Mutating a minibinder against a Marinifilaceae acyl-CoA thioesterase

The starting design was a 78-residue minibinder that laid a helix and a strand against an acyl-CoA thioesterase from Marinifilaceae. Nothing was assayed, so all structures and binding effects here are computed predictions.

Target sequence: MEFNHKKKIQIRFGDIDLMGHVNNGIQLSYLDLARMDYFEQVFGQVIKWSDSALIVAHLEIDYLSSITLKDKIEVHTKIYKIGNKSVGLFQNIVDVVTGEIKTKTSQVMVAYDQKLGGSMPVPETLKIRIREFEREVLIK

Starting binder: KPFTLRRYARLFRLFARLVDLLSSASSSSSSDRPFTRRFKFTLRPVGGGLFAKVRVESGDSSFTFLFPLEFFDDDDDD

Backbone model:
């Protein structure tokens, strides 16, 4: 699987637990940062949260090996599937030196309309931009 | 109570804290052994209410936690 979006993560001393590893919960914040950067790059603008948002409705995360302060890591992000009201998303935290996947995730994000209080179709403008960026994505 | 993005954010933060808590509880006994932890987070209706279902899988063991949406009050957002 090839990734077109890769975000370097600066590990902070405060991210490290007593065992010398990045807290597993803190890794979720690395994913959030990379996901916001992905959306800014792919959609060309920051998504406004006042009316609608993409929210994580399903997340599977595998913590495969620990991350230490000395590691150089990136988050690799890809939308691999576009549904009517949702998108399928992969995010991996990767050791840049070794290529090892330290943390592996799959996610489903749902388009949510805050005014109406429910899910909504993914806007066609967003679908078009995703297809342009992820040119190998097959839409079902 | 209606689902709001603020309640969603609080619920997801609880998930992150649960991940940390459950991760550190098992690390004291197997620090040198390769260890895979899997967490699943799902927003779904359960028993007529909206719940966050959190599932933890480690080796042959698994645990499931349910957090009703009402658990996360947003009264201070007026």
């Amino acid at each position: 699987m090839e990734f077109n979006h890769k975000k370097k993560i600066q590990i902070r001393f405060g991210d490290i637990d007593l065992m010398g590893h990045v807290n597993n919960g803190i890794q979720l914040s690395y994913l959030d940062l990379a996901r916001m950067d992905y959306f800014e790059q792919v959609f060309g603008q920051v998504i406004k949260w006042s009316d609608s948002a993409l929210i994580v409705a399903h997340l599977e995360i595998d913590y495969l090996s620990s991350i230490t302060l000395k590691d150089k890591i990136e988050v690799h992000t890809k939308i691999y599937k576009i549904g009517n009201k949702s998108v399928g998303l992969f995010q991996n935290i990767v050791d840049v030196v070794t290529g090892e996947i330290k943390t592996k995730t799959s996610q489903v994000m749902v388009a949510y309309d805050q005014k109406l209080g429910g899910s909504m179709p993914v806007p066609e403008t967003l679908k078009i931009r995703i297809r342009e960026f992820e040119r190998e994505v097959l839409i079902k | 109570k209606p689902f709001t993005l603020r309640r969603y954010a609080r619920l997801f933060r609880l998930f992150a804290r649960l991940v940390d808590l459950l991760s550190s509880a098992s690390s004291s006994s197997s620090s040198d052994r390769p260890f895979t932890r899997r967490f699943k987070f799902t927003l779904r209706p359960v028993g007529g209410g909206l719940f966050a279902k959190v599932r933890v899988e480690s080796g042959d063991s698994s645990f499931t936690f349910l957090f009703p949406l009402e658990f996360f009050d947003d009264d201070d957002d007026d």

Binder strand residues R37, F39, F41 and L43 paired backbone to backbone with target Y63, I61, L59 and A57. Alongside, the binder's helix set Y8, F12, F15 and V19 against a mostly hydrophobic surface including target I55, V56, L59, L28 and Y63. Near the binder's N-terminus, F3 and L5 reached target Y112 and Q114. Every mutation below is on the binder.

Round 1 tried V19->M, R37->K and F41->W, and predicted affinity went down. V19 had rested on target N24 and Y63, while R37 and F41 belonged to the strand pairing. Larger side chains at 19 and 41 may have crowded the interface, but the variant had no reliable pose to check.

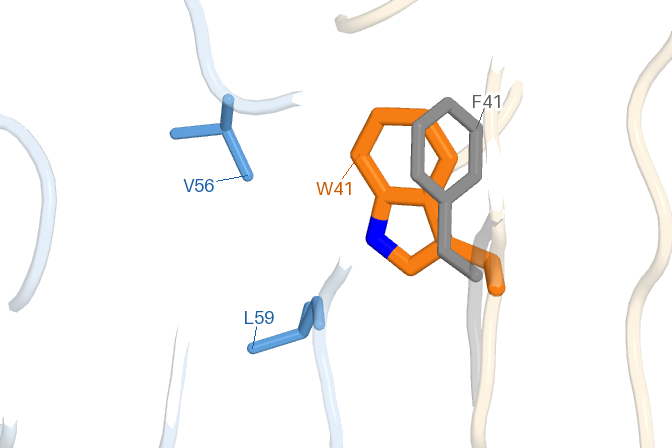
F41->W beside target V56 and L59, with the old side chain gray, the new one orange and target residues blue. Here and below, any dashes link polar atoms that lie close in one sampled model; the text follows the consensus of the predictions, so the two can differ.

In round 2, L5->Q, S27->A and S31->V made the predicted interaction neither stronger nor weaker than the current lead's, so the start was retained. Glutamine kept leucine's packing on target A53 but lost Q114, apparently at little cost. Loop positions 27 and 31 had no steady target contact before or after.

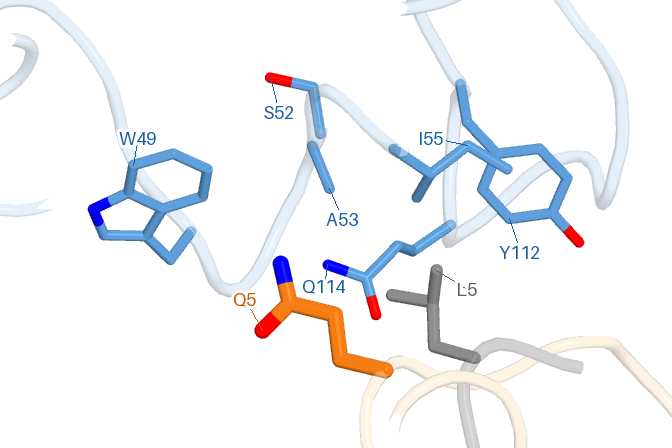
L5->Q among target S52, A53, Y112 and Q114.

When round 3 applied F35->Y, R37->S, R38->Y and K40->F, predicted binding fell sharply, and no dependable pose remained. R38 had formed a salt bridge with target D62, and K40 had lain against E60. Putting aromatics opposite those acids removed favorable charge pairing, though no single mutation could be blamed.

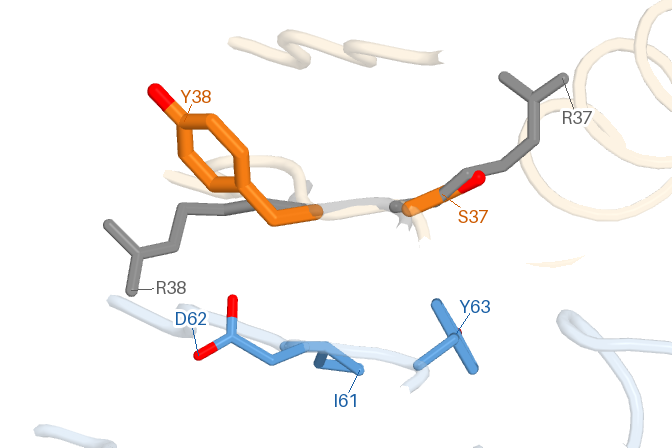
R37->S and R38->Y near target I61, D62 and Y63.

Predicted binding with round 4's S31->T, T36->H, F41->Q and L43->K worsened greatly. T36 had packed on target L64, and L43 on A57. The model could not place this variant with confidence. Polar replacements at 41 and 43 plausibly suited the hydrophobic side of the paired strand poorly.

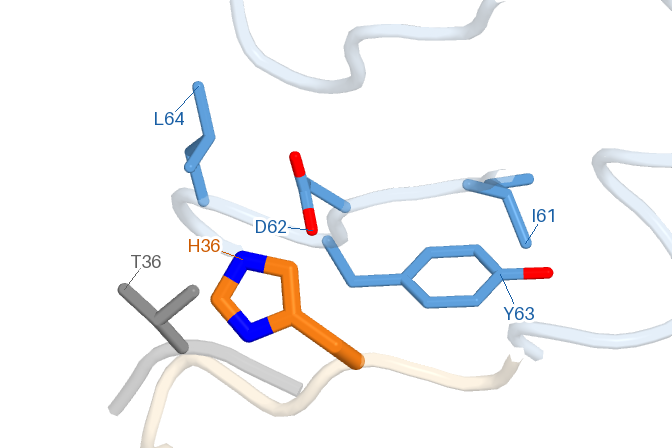
T36->H near target D62, Y63 and L64, with the variant laid onto the earlier pose.

Round 5 combined Y8->F, V19->A and D20->A, and predicted affinity dropped steeply. The mutations removed the hydroxyl that bonded to target V56's backbone, shrank the side chain on target N24 and Y63, and deleted the carboxylate that bonded to the backbone of target N24 and G25. With no trustworthy pose, their effects could not be separated.

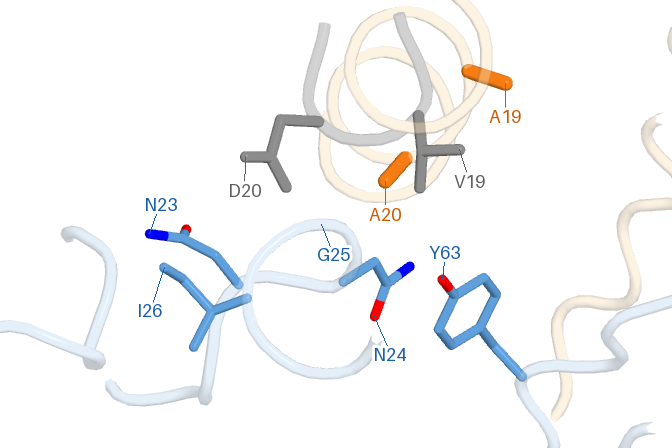
D20->A and V19->A near target N24, G25 and Y63, with the variant laid onto the earlier pose.

In round 6, F3->L, Y8->F, L11->M and D20->A made the predicted interaction stronger, and this became the current lead. L3 kept the packing and backbone hydrogen bond with target Y112 but left I55. F8 still covered target I55 and V56, and binder F12 gained V56. A20 only grazed the target, and M11 had no steady contact.

The side-chain hydrogen bonds from 8 and 20 were thus dispensable here, perhaps because burying polar groups costs about as much as their bonds repay. Since both mutations also appeared in round 5, suspicion for that loss shifted to V19->A.

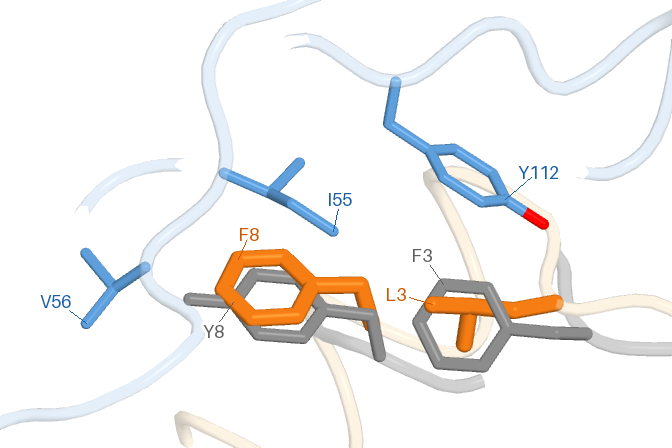
F3->L and Y8->F against target I55, V56 and Y112.

When round 7 applied F15->M, F39->Y and T42->I, predicted binding fell a long way, leaving no convincing pose. F15 had covered target L28 and L59, F39 had packed on Y63, and T42 had hydrogen bonded to H58. Isoleucine cannot make that side-chain bond, and flexible methionine may have replaced the flat ring poorly.

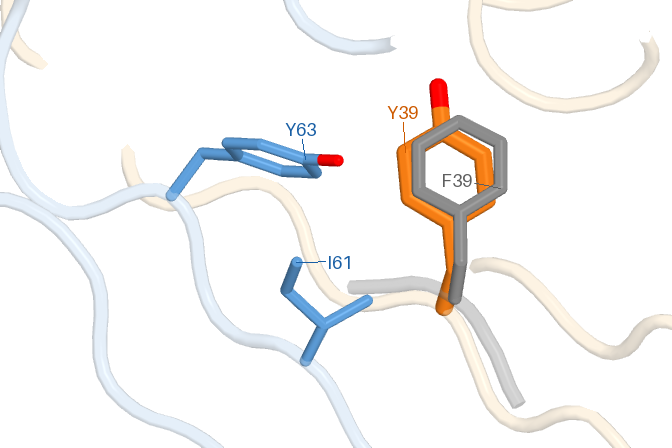
F39->Y beside target I61 and Y63.

Predicted binding with round 8's L5->F, F35->L, K40->R and F41->W worsened greatly. L5 had sat against target A53 and Q114, K40 lay on E60, and F35 only brushed the target. The pose was again uncertain. Tryptophan at 41 had now appeared in two losing sets, hinting at limited room there.

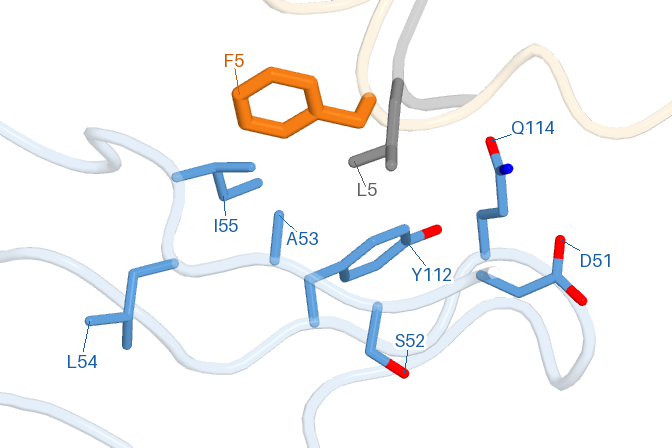
L5->F near target A53, Y112 and Q114, with the variant laid onto the earlier pose.

Round 9 brought F35->L, R38->K and F41->I, and predicted affinity was far lower, with no reliable pose. Lysine kept the charge facing target D62, though it offers fewer hydrogen bonds than arginine. Isoleucine kept position 41 hydrophobic beside target L59, so shape may matter there as well as greasiness.

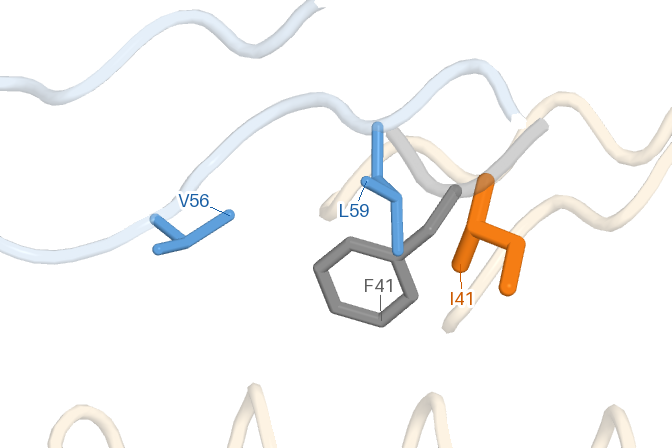
F41->I beside target V56 and L59.

In round 10, F12->Y, F39->I and K40->T strengthened the predicted interaction, and all three entered the current lead. Y12 packed on target V56 but no longer L59. I39 preserved the pairing with target I61 and packing on Y63, while T40 barely reached E60. Elsewhere, binder L5 gained target S52 and A20 gained a backbone hydrogen bond to target N23, though V19 left Y63. Isoleucine and threonine are beta-branched and favor strands, so they may have steadied the pairing.

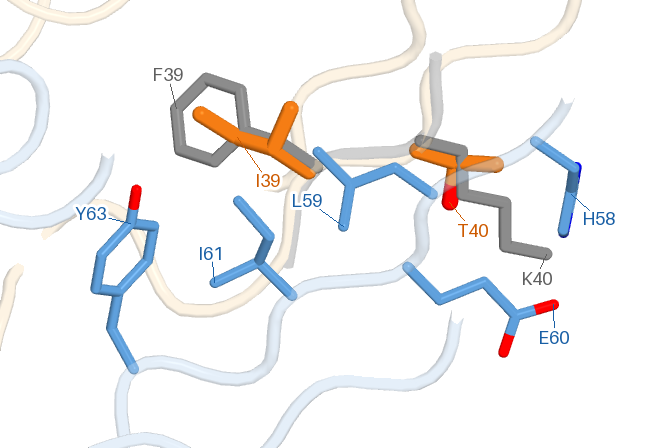
F39->I and K40->T along target H58, L59, E60, I61 and Y63.

When round 11 applied F15->Q, S23->T and P34->S, predicted binding dropped heavily. Q15 still touched target L28 but lost L59. T23 stayed on target N24 without serine's hydrogen bond to its backbone, and S34 gave up proline's packing on target Y63, L64 and S65. Lost nonpolar contact at two sites was a likely contributor.

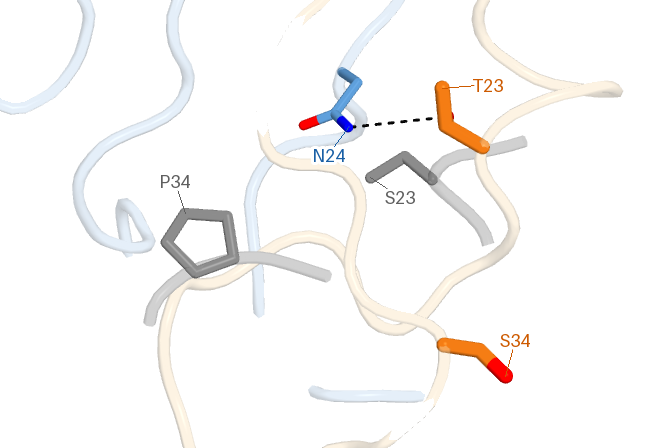
P34->S and S23->T, with target N24 drawn and the old binder laid onto the new pose.

Predicted binding with round 12's L3->G, F8->K, A9->L and V19->A worsened greatly. G3 lost target Y112, K8 no longer packed on target I55 and V56, and A19 only skimmed target N24, G25 and L28. L9 added no steady contact, and binder L5 lost several. Stripping hydrophobic side chains probably loosened both ends of the helix.

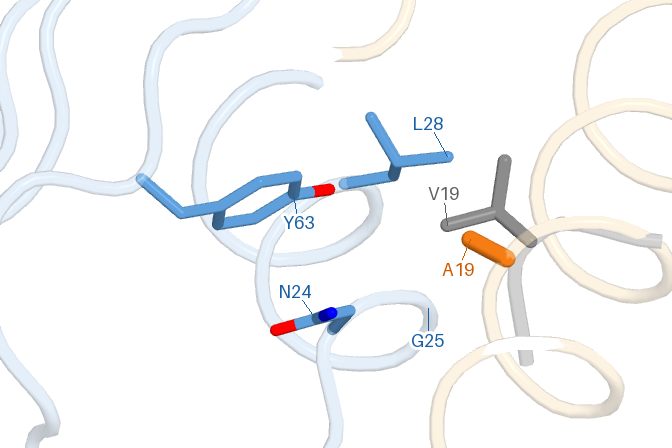
V19->A facing target N24, G25, L28 and Y63.

Round 13 tried F15->Y, S31->A, D32->E and D76->H, and predicted affinity fell steeply. Y15 still packed on target L28 and L59, while 31 stayed marginal and 76 out of contact. The binder's D32 had made backbone hydrogen bonds with target S66, which E32 lost. That, or a hydroxyl on a greasy patch, may have been costly. A new hydrogen bond from binder Y12 to the target's own D32 did not compensate.

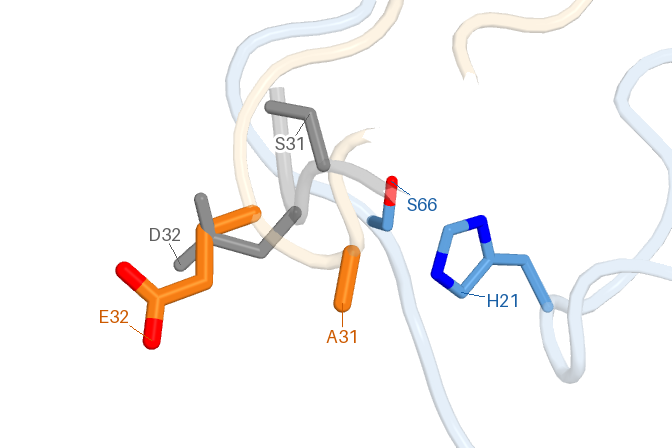
D32->E and S31->A near target H21 and S66.

In round 14, V19->A, S27->K, P34->N and R37->I made the predicted interaction much weaker than the current lead's. K27 gained target H21, and I37 kept its backbone pairing while packing on target Y63. But A19 again lost its packing, N34 barely reached target L64, and binder D32 lost its backbone pairing with target S66. Proline's rigidity may have been holding that loop in place.

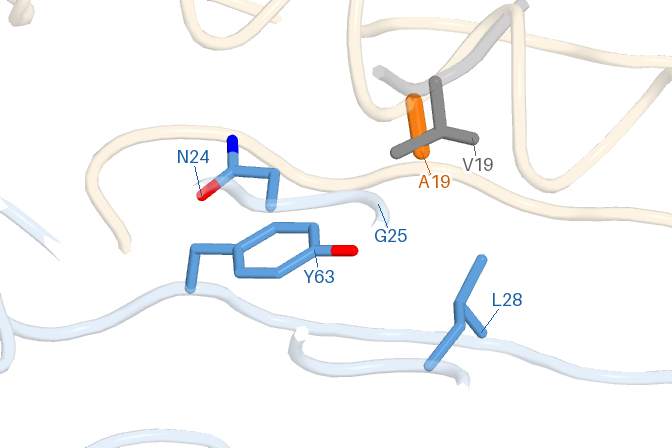
V19->A beside target N24, G25, L28 and Y63.

When round 15 applied L3->M, L5->S, S29->M and D76->Y, predicted binding went far down. M3 hardly touched target Y112, and S5 hydrogen bonded to target Q114's backbone but lost leucine's packing. M29 gained target M19, and Y76 made no steady contact. The pose shifted, with binder F8 and Y12 losing their packing on target V56, suggesting that the N-terminal residues had helped position the helix.

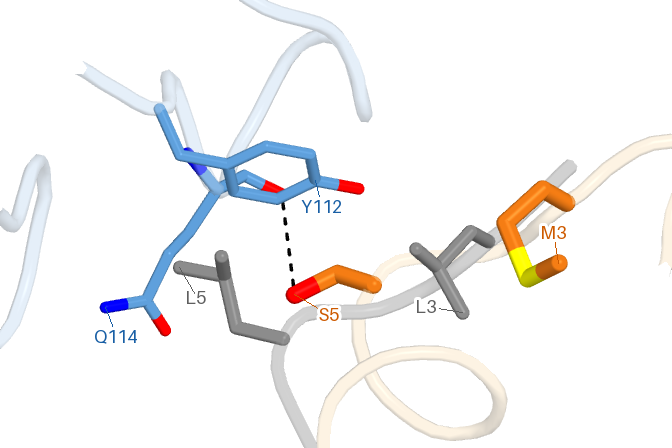
L5->S and L3->M near target Y112 and Q114, with the old binder laid onto the new pose.

Predicted binding with round 16's A9->M, S29->Y and T40->V worsened. M9 had no steady contact, Y29 only brushed target M19, and V40 packed on target E60. Binder Y12 traded its packing on target V56 for a hydrogen bond to target D32, and binder S24 lost its bond to target N23. The mutated residues' own contacts did not clearly explain the decline.

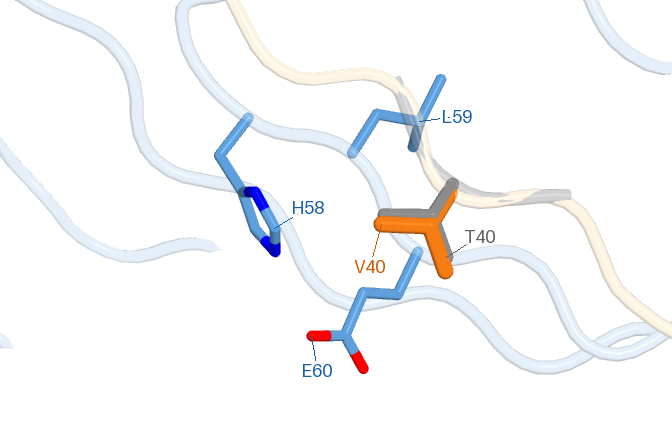
T40->V beside target H58, L59 and E60.

The best design overall was the round 10 lead, predicted to bind far better than the start, with a confidently modelled interface. It carried F3->L, Y8->F, L11->M, F12->Y, D20->A, F39->I and K40->T.

Final binder: KPLTLRRFARMYRLFARLVALLSSASSSSSSDRPFTRRITFTLRPVGGGLFAKVRVESGDSSFTFLFPLEFFDDDDDD

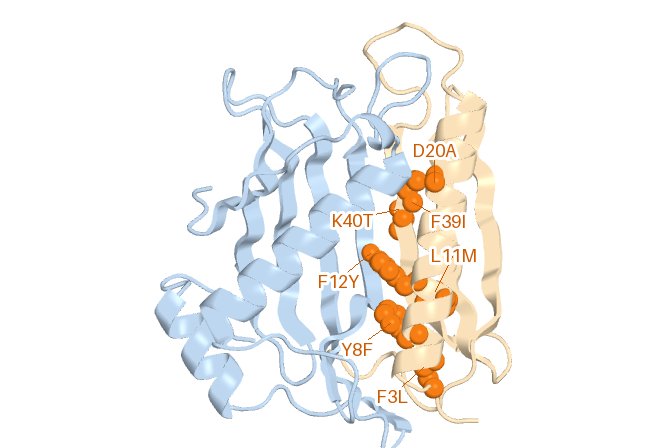
The whole final complex, with the target pale blue, the binder pale orange and side chains that differ from the start as orange spheres.

Because mutations always came in groups, preferences at single positions remain inferences. The predictions favor a binder strand paired along target A57 to Y63, with isoleucine at 39, phenylalanine at 41 and leucine at 43. On its other face, they favor R38 against target E60 and D62, threonine at 40, and T42 bonding to target H58.

On the binder's helix, they favor aromatics at 8 and 12 over target I55 and V56, phenylalanine at 15 over target L28 and L59, and valine at 19, followed by small residues near target N23 and N24. At the edges, they favor binder L3 on target Y112, leucine or glutamine at 5, and a loop with D32 and P34 against target Y63 to S66.

They disfavor replacing F15, V19, P34 or F41, since every variant that did so lost ground. Polar side chains on the hydrophobic patches are best avoided, and extra contacts from the loop at 27 and 29 never made up for weakened packing elsewhere.